User: What chemical problem does a binder face on the FkbM methyltransferase domain protein from Salinisphaera hydrothermalis?

Model: It has to satisfy exposed strand backbone, cover hydrophobic side chains and accommodate several arginines nearby. The structures here are predictions, and each change in binding reflects how a model rates that variant's interface, with nothing measured.

User: Here is the target: MQVGANDGVHFDNLFALVSNDKCRGLVVEPLEYYFEKLERHYAGFPNIQPIRCAIHESESTAVVYHIDPDSLDSFPPWFAGLGSFDREHLIRAGVAPEQIAAEQVDCMPLTRLIEDYRLPRVDLLQIDTEGYDAEIVKSIDFQQYPPRIIKYEQTHLSPADVQDTRRLLRDNGYRVLTQGNDCVALRLE

And the starting 64-residue minibinder: MKIVILIEPDNNYLMALLSDILDYLQKRLAELEAAGDENSEEGQDVKDQIKDVKEIYKRIKAKQ

Backbone model:
Amino acid sequence: MQVGANDGVHFDNLFALVSNDKCRGLVVEPLEYYFEKLERHYAGFPNIQPIRCAIHESESTAVVYHIDPDSLDSFPPWFAGLGSFDREHLIRAGVAPEQIAAEQVDCMPLTRLIEDYRLPRVDLLQIDTEGYDAEIVKSIDFQQYPPRIIKYEQTHLSPADVQDTRRLLRDNGYRVLTQGNDCVALRLE
Amino acid sequence: MKIVILIEPDNNYLMALLSDILDYLQKRLAELEAAGDENSEEGQDVKDQIKDVKEIYKRIKAKQ
């Protein structure tokens, strides 16, 4: 997990990448508070489009639980951006029930998003969904839109999900590497 | 709950990512060696990953 008070901190590591005028794509954030920060951050990057939705394979809307912005000062900066479809995830992370807010958000399947925004391929798919990462990896259309690089966090996945997800990726031709709490899957072809 | 989907036209990000991963893995192997665990299941997995990263790096560089 990257250190920072808001959704803009990890984008410093992506900043050099997105500053390449031939790099383009989508940054997807369902929560209004953080989406507005993304819009401001990417206002000067016309090739990068912020999209307000959650990635979900079957639901058109869902509830995302997050830390009430009014309560953020009570937490270390790296709690900013914490959000989950599972309310219990926030409680296990140490957020008190009265500090949890709920927001109904629009959802879209991953493949639909790629198609609607006319991406001819995916070179980097970076996932940080606080425990839903394995479901998103399982939803990848490896035949039509196989990402070259898949980066996701395994910290919040069950041991079974960690192993099943790595096996799925290897079965689809990826070399799976570990960097701390992150998994990085690479496709050479 | 953030997802980033990018098209990236060159290998600069990938080469930097591979370097960072290799640094991590080499530090982890050194920790396991100091603990006497380099031949454990994790130690063997780390060694295998180091081989993979080096092979991938060579393949990408050969195509440039």
């Amino acid at each position: 997990m990257q250190v920072g008070a808001n959704d803009g901190v990890h984008f410093d590591n992506l900043f050099a990448l997105v500053s390449n005028d031939k790099c383009r794509g989508l940054v997807v954030e369902p929560l209004e508070y953080y989406f507005e920060k993304l819009e401001r951050h990417y206002a000067g990057f016309p090739n990068i489009q912020p999209i307000r939705c959650a990635i979900h394979e079957s639901e058109s809307t869902a509830v995302v639980y997050h830390i009430d912005p009014d309560s953020l000062d009570s937490f270390p900066p790296w709690f900013a951006g914490l959000g989950s479809f599972d309310r219990e995830h926030l409680i296990r992370a140490g957020v008190a029930p009265e500090q949890i807010a709920a927001e109904q958000v629009d959802c879209m399947p991953l493949t639909r998003l790629i198609e609607d925004y006319r991406l001819p391929r995916v070179d980097l798919l970076q996932i940080d969904t606080e425990g839903y990462d394995a479901e998103i990896v399982k939803s990848i259309d490896f035949q039509q839109y196989p990402p070259r690089i898949i980066k996701y966090e395994q910290t919040h996945l069950s041991p079974a999900d960690v192993q099943d997800t790595r096996r799925l990726l290897r079965d689809n031709g990826y070399r799976v590497l570990t960097q701390g709490n992150d998994c990085v899957a690479l496709r050479l072809e | 709950m953030k997802i980033v989907i990018l098209i990236e036209p060159d290998n600069n990000y990938l080469m930097a990512l591979l370097s960072d991963i290799l640094d991590y893995l080499q530090k982890r192997l050194a920790e396991l060696e100091a603990a006497g665990d380099e031949n454990s299941e994790e130690g063997q997995d780390v060694k295998d990953q180091i081989k993979d990263v080096k092979e991938i790096y060579k393949r990408i560089k050969a195509k440039q």

How do they meet?

Model: The binder's N-terminal strand hydrogen-bonds between target strands R24–V28 and D123–D128. Its two helices lie against the target surface around I149 and R175–L188. This design is the current lead, and all substitutions are in the binder.

User: What does M1L+V4S+I7V+Y24H do?

Model: This mutant is expected to be a weaker binder. On the strand, L1 loses target G83, S4 gives up target L14 and V27, and V7 no longer reaches target L119. In the first helix, H24 drops the hydrogen bond to target G180. Reduced hydrophobic burial is a plausible cause.

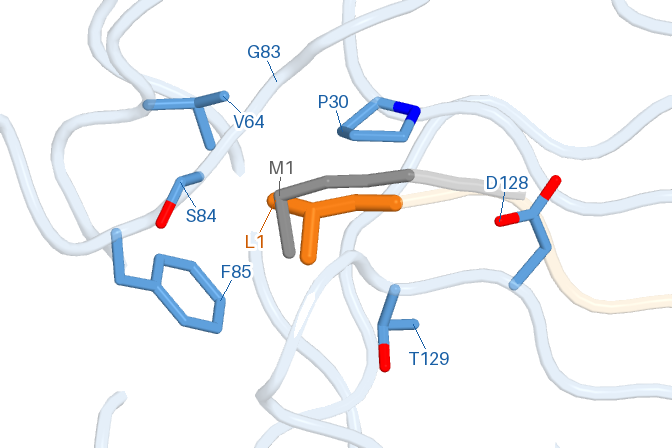
M1L near target P30, V64 and F85, with the old side chain gray, the new one orange and target residues blue. Only one of the repeated predictions is pictured each time, with dashes for its possible hydrogen bonds; the discussion ignores those that don't recur across predictions.

User: And M1F+I21L?

Model: The modelled interaction gets weaker. F1 keeps methionine's partners and adds a backbone hydrogen bond to target G81. However, L21 in the first helix loses target L177, and binder Q49 loses a hydrogen bond to target T178, so the helices may sit less well.

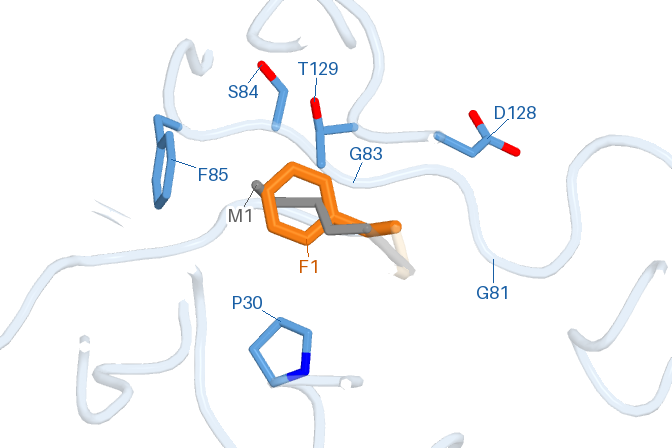
M1F beside target P30, G81 and F85.

User: What about I3T+N11D+V53A+K58R?

Model: These are predicted to boost binding, and the mutant becomes the current lead. At the start of the first helix, D11 turns a hydrogen bond with target R148 into a salt bridge, a plausible source of the gain. Binder R59 also pairs with target E189. T3 keeps its strand pairing but loses target T129 and I136, A53 still meets target L177, and R58 makes no lasting contact.

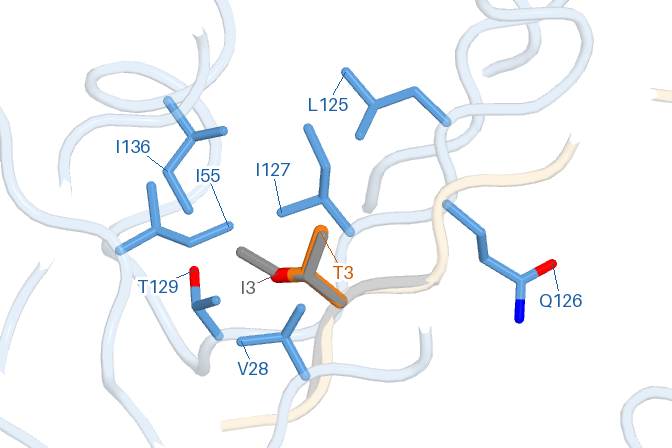
I3T among target V28, I55, T129 and I136.

User: How does I7E+Q49I fare?

Model: The modelled interaction gets much weaker. E7 forms salt bridges with target R24 and R121 but leaves target L119. In the second helix, I49 still touches target L177 but cannot make glutamine's hydrogen bonds to target T178. The new charge pairs apparently fail to offset these losses.

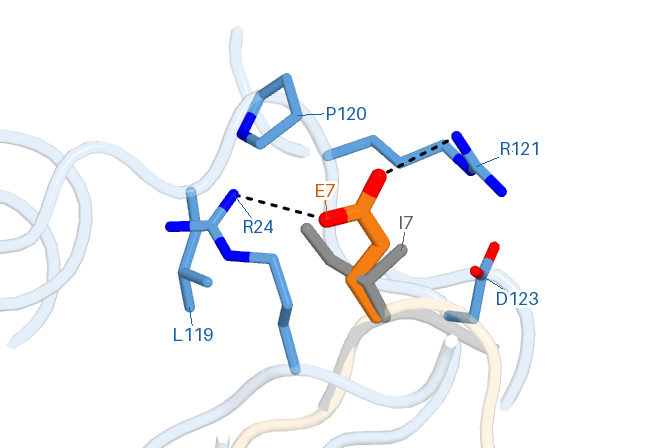
I7E with target R24, L119 and R121.

User: What happens with E8L+L14P?

Model: The result is expected to be a stronger binder and takes over as the current lead. L8, in the loop after the strand, keeps glutamate's contacts, including target L17 and D123. P14, early in the first helix, stays against target R148 and I149 but loses target L186. Binder M1 gains a backbone hydrogen bond to target G81, though the contacts offer no clear explanation.

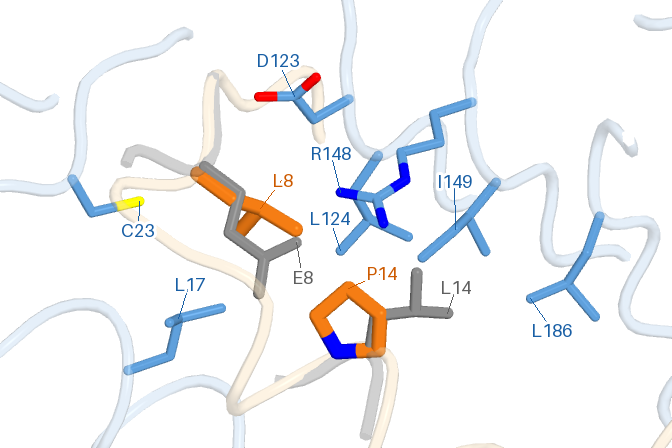
E8L and L14P with target L17, D123, R148 and I149.

User: And P14L+Y24Q+Q49I+D52E?

Model: This set is predicted to diminish binding sharply. L14 trades target R148 for L186, while Q24 and I49 lose hydrogen bonds to target G180 and T178, respectively. In the second helix, the longer E52 keeps the salt bridge to target R175 but loses the one to R170, and binder D45 separates from target R166. Disruption of this polar network probably contributes.

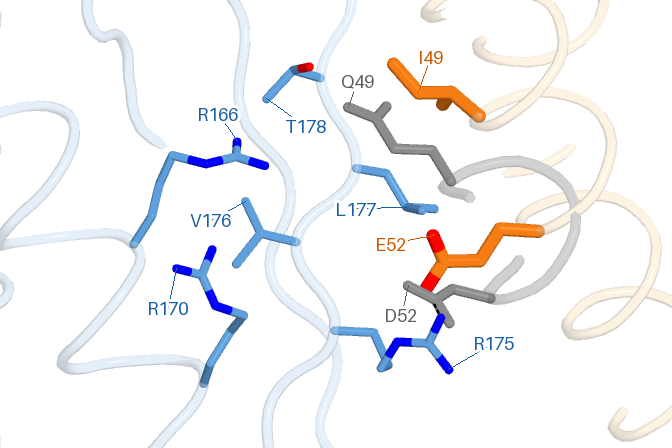
D52E and Q49I near target R170, R175 and T178.

User: What does L8K+Q49M do?

Model: Predicted binding weakens. K8 gains a hydrogen bond to the backbone of target L17 but loses one to target R121. M49 rests against target L177 and T178 without glutamine's hydrogen bonds, again suggesting that nonpolar contact is a poor replacement there.

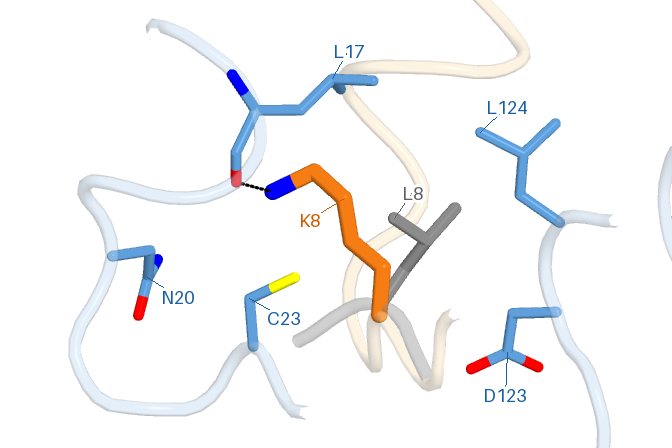
L8K near target L17 and D123.

User: How about K2Y+T3I+A53I+R59N?

Model: A weaker binder is expected. Y2 adds contact with target F11, I3 regains target T129 and I136, and I53 stays on target L177. The losses are largely polar and may outweigh that packing: K2's hydrogen bond to target A5, R59's to target L188, and binder D52's salt bridge to target R170.

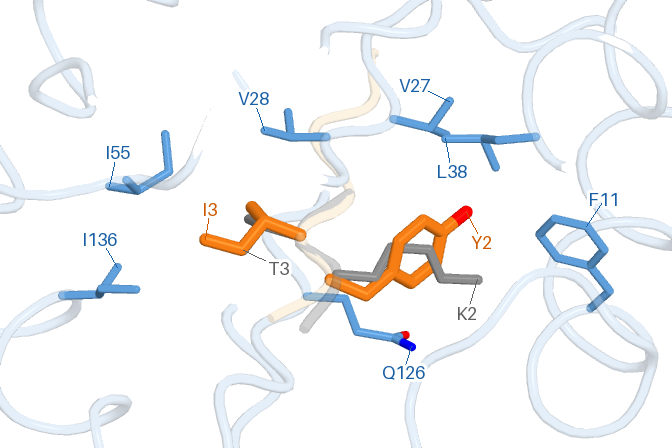
K2Y and T3I with target F11, L38, I55 and I136.

User: And I5F+I21V?

Model: The modelled interaction is about unchanged, so the current lead stays. F5 reaches further into a hydrophobic pocket, adding target residues such as V28, I55, L110 and L125, while the smaller V21 loses target V184. The effects may cancel, or both may be minor.

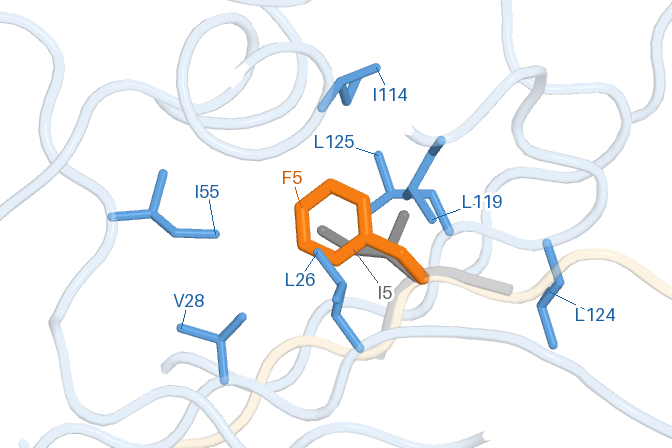
I5F among target L26, V28, I55 and L125.

User: What comes of I7V+Y13E+L25A+D45G?

Model: The mutant is expected to be a much weaker binder. V7 keeps isoleucine's contacts, and L25 was only grazing the target. Likelier causes are E13 in the first helix, which loses tyrosine's contact with target L124 and hydrogen bond to target K151, and G45, which removes the salt bridge to target R166 and may loosen the second helix.

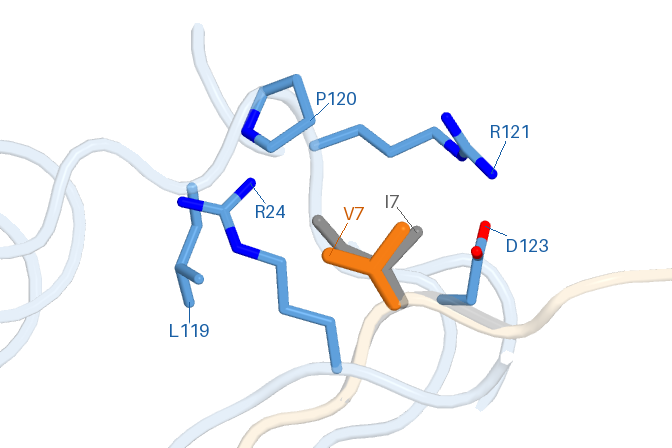
I7V beside target L119, P120 and R121.

User: And M1T+V4A+L8E+R59M?

Model: Together they are predicted to diminish binding greatly. T1 hydrogen-bonds to target E29 but abandons target V64, F85 and T129, and A4 is too short for target L14 and V27. E8 and M59 lose hydrogen bonds to the target backbone at R121 and L188, respectively. The strand still pairs, which suggests that its side chains matter too.

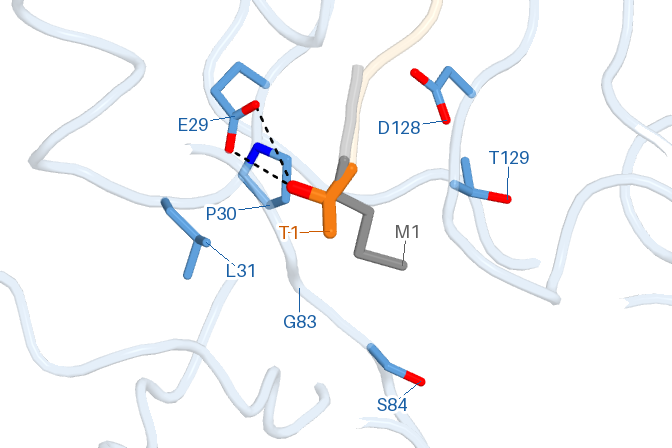
M1T near target E29, P30 and G83.

User: What about L6V+I21H+Y24H+I56Y?

Model: Here the modelled interaction gets weaker. V6 preserves the strand pairing and adds contact with target R24. On the helices, H21 loses target Q179, H24 loses the bond to target G180, and Y56 loses target R175. Polar histidine may suit the hydrophobic patch at target L177 and V184 poorly, but no substitution is isolated.

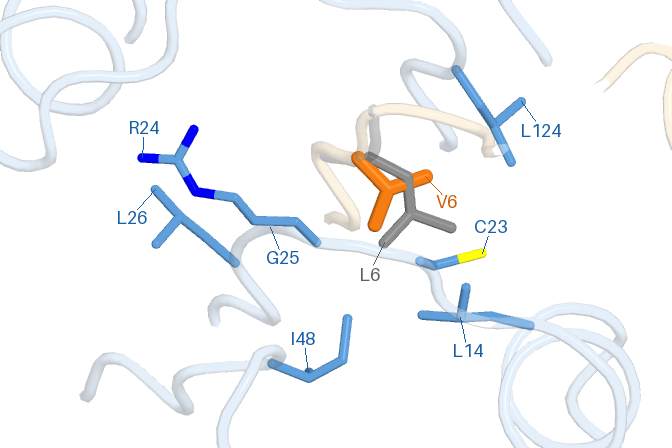
L6V with target R24 and L124.

User: How does I5P+D11V do?

Model: It is predicted to diminish binding. V11 cannot form the salt bridge to target R148, consistent with an acid being useful there. P5 retains isoleucine's contacts and a backbone bond to target L26, although proline lacks an amide hydrogen and may strain the strand.

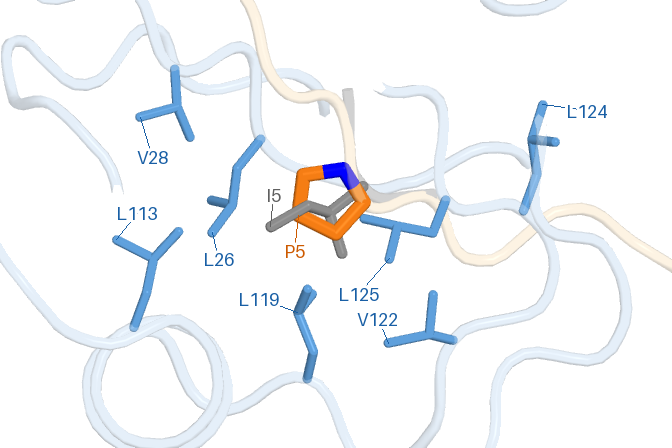
I5P among target L26, L119 and V122.

User: And M1A+V4Y+L8K+D52E?

Model: Expect a far weaker binder. A1 vacates the pocket lined by target P30, V64 and F85, while Y4 keeps valine's partners and adds a hydrogen bond to target D12. K8 again loses the bond to target R121, and E52 the bridge to target R170. The emptied pocket and lost salt bridge are plausible causes.

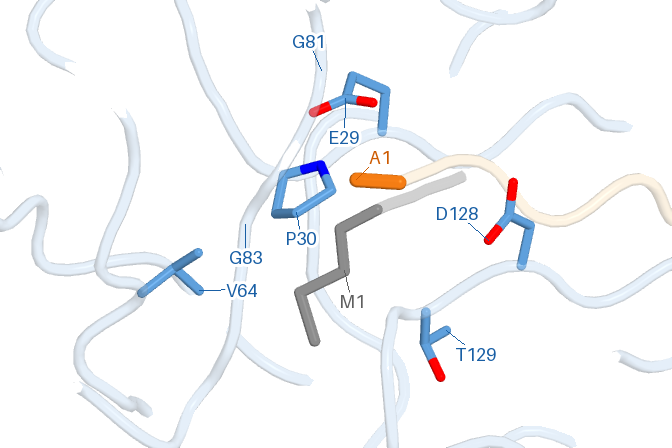
M1A near target P30, V64 and D128.

User: What does K2A+D20Y+Y24F+A53G do?

Model: Predicted binding holds about steady, and the current lead remains. A2 keeps its backbone bond to target D128 but loses target A5, V27 and L38. F24 loses the bond to target G180, and G53 hardly reaches target L177. Y20, in the first helix, gains a hydrogen bond to target Q179, so either that compensates or the lost contacts matter little.

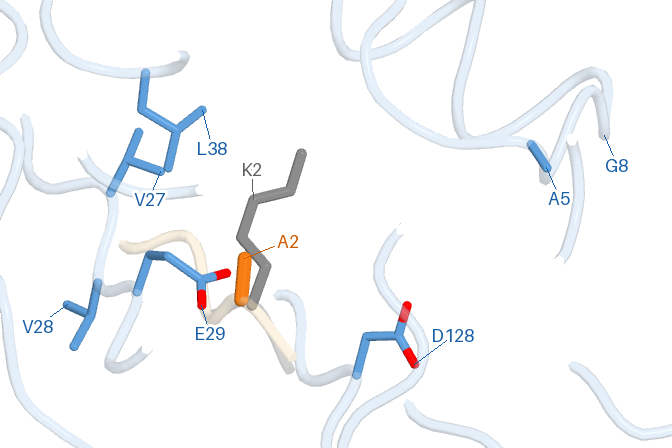
K2A with target A5, V27, L38 and D128.

User: Which design comes out best overall?

Model: The one carrying I3T+E8L+N11D+L14P+V53A+K58R, expected to be a much stronger binder than the start, with a confidently modelled interface.

Its sequence is: MKTVILILPDDNYPMALLSDILDYLQKRLAELEAAGDENSEEGQDVKDQIKDAKEIYRRIKAKQ

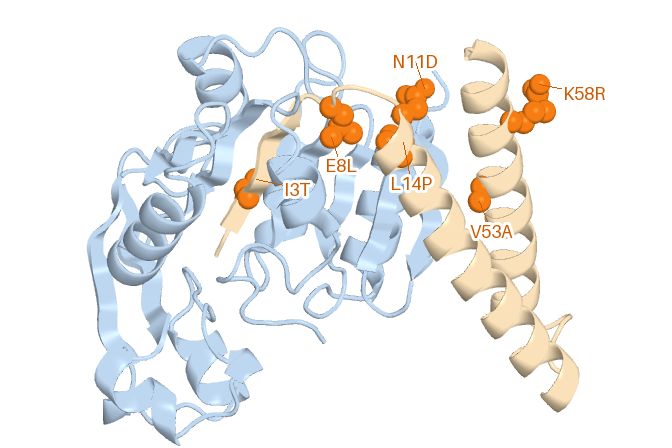
The final complex, with the target pale blue, the binder pale orange and side chains changed from the start as orange spheres.

User: So what does this target want from a binder?

Model: The predictions favor a strand paired on both edges, with methionine at binder position 1 in the pocket by target F85, valine at 4, and hydrophobic residues at 5 through 8. On the helices, they favor an acid at 11 for target R148, tyrosine at 13, and aliphatic side chains at 21 and 56 for the surface around target L177 and L186. Proline suits position 14, at least alongside leucine at 8. Binder Q49 supplies hydrogen bonds to target T178, while aspartates at 45 and 52 engage target R166, R170 and R175.

They disfavor shrinking positions 1 or 4, putting a charge at 7 or 13, making 49 nonpolar and lengthening D52. Extra contacts alone do not ensure better predicted binding. Because every mutant combines substitutions, each of these preferences remains an inference.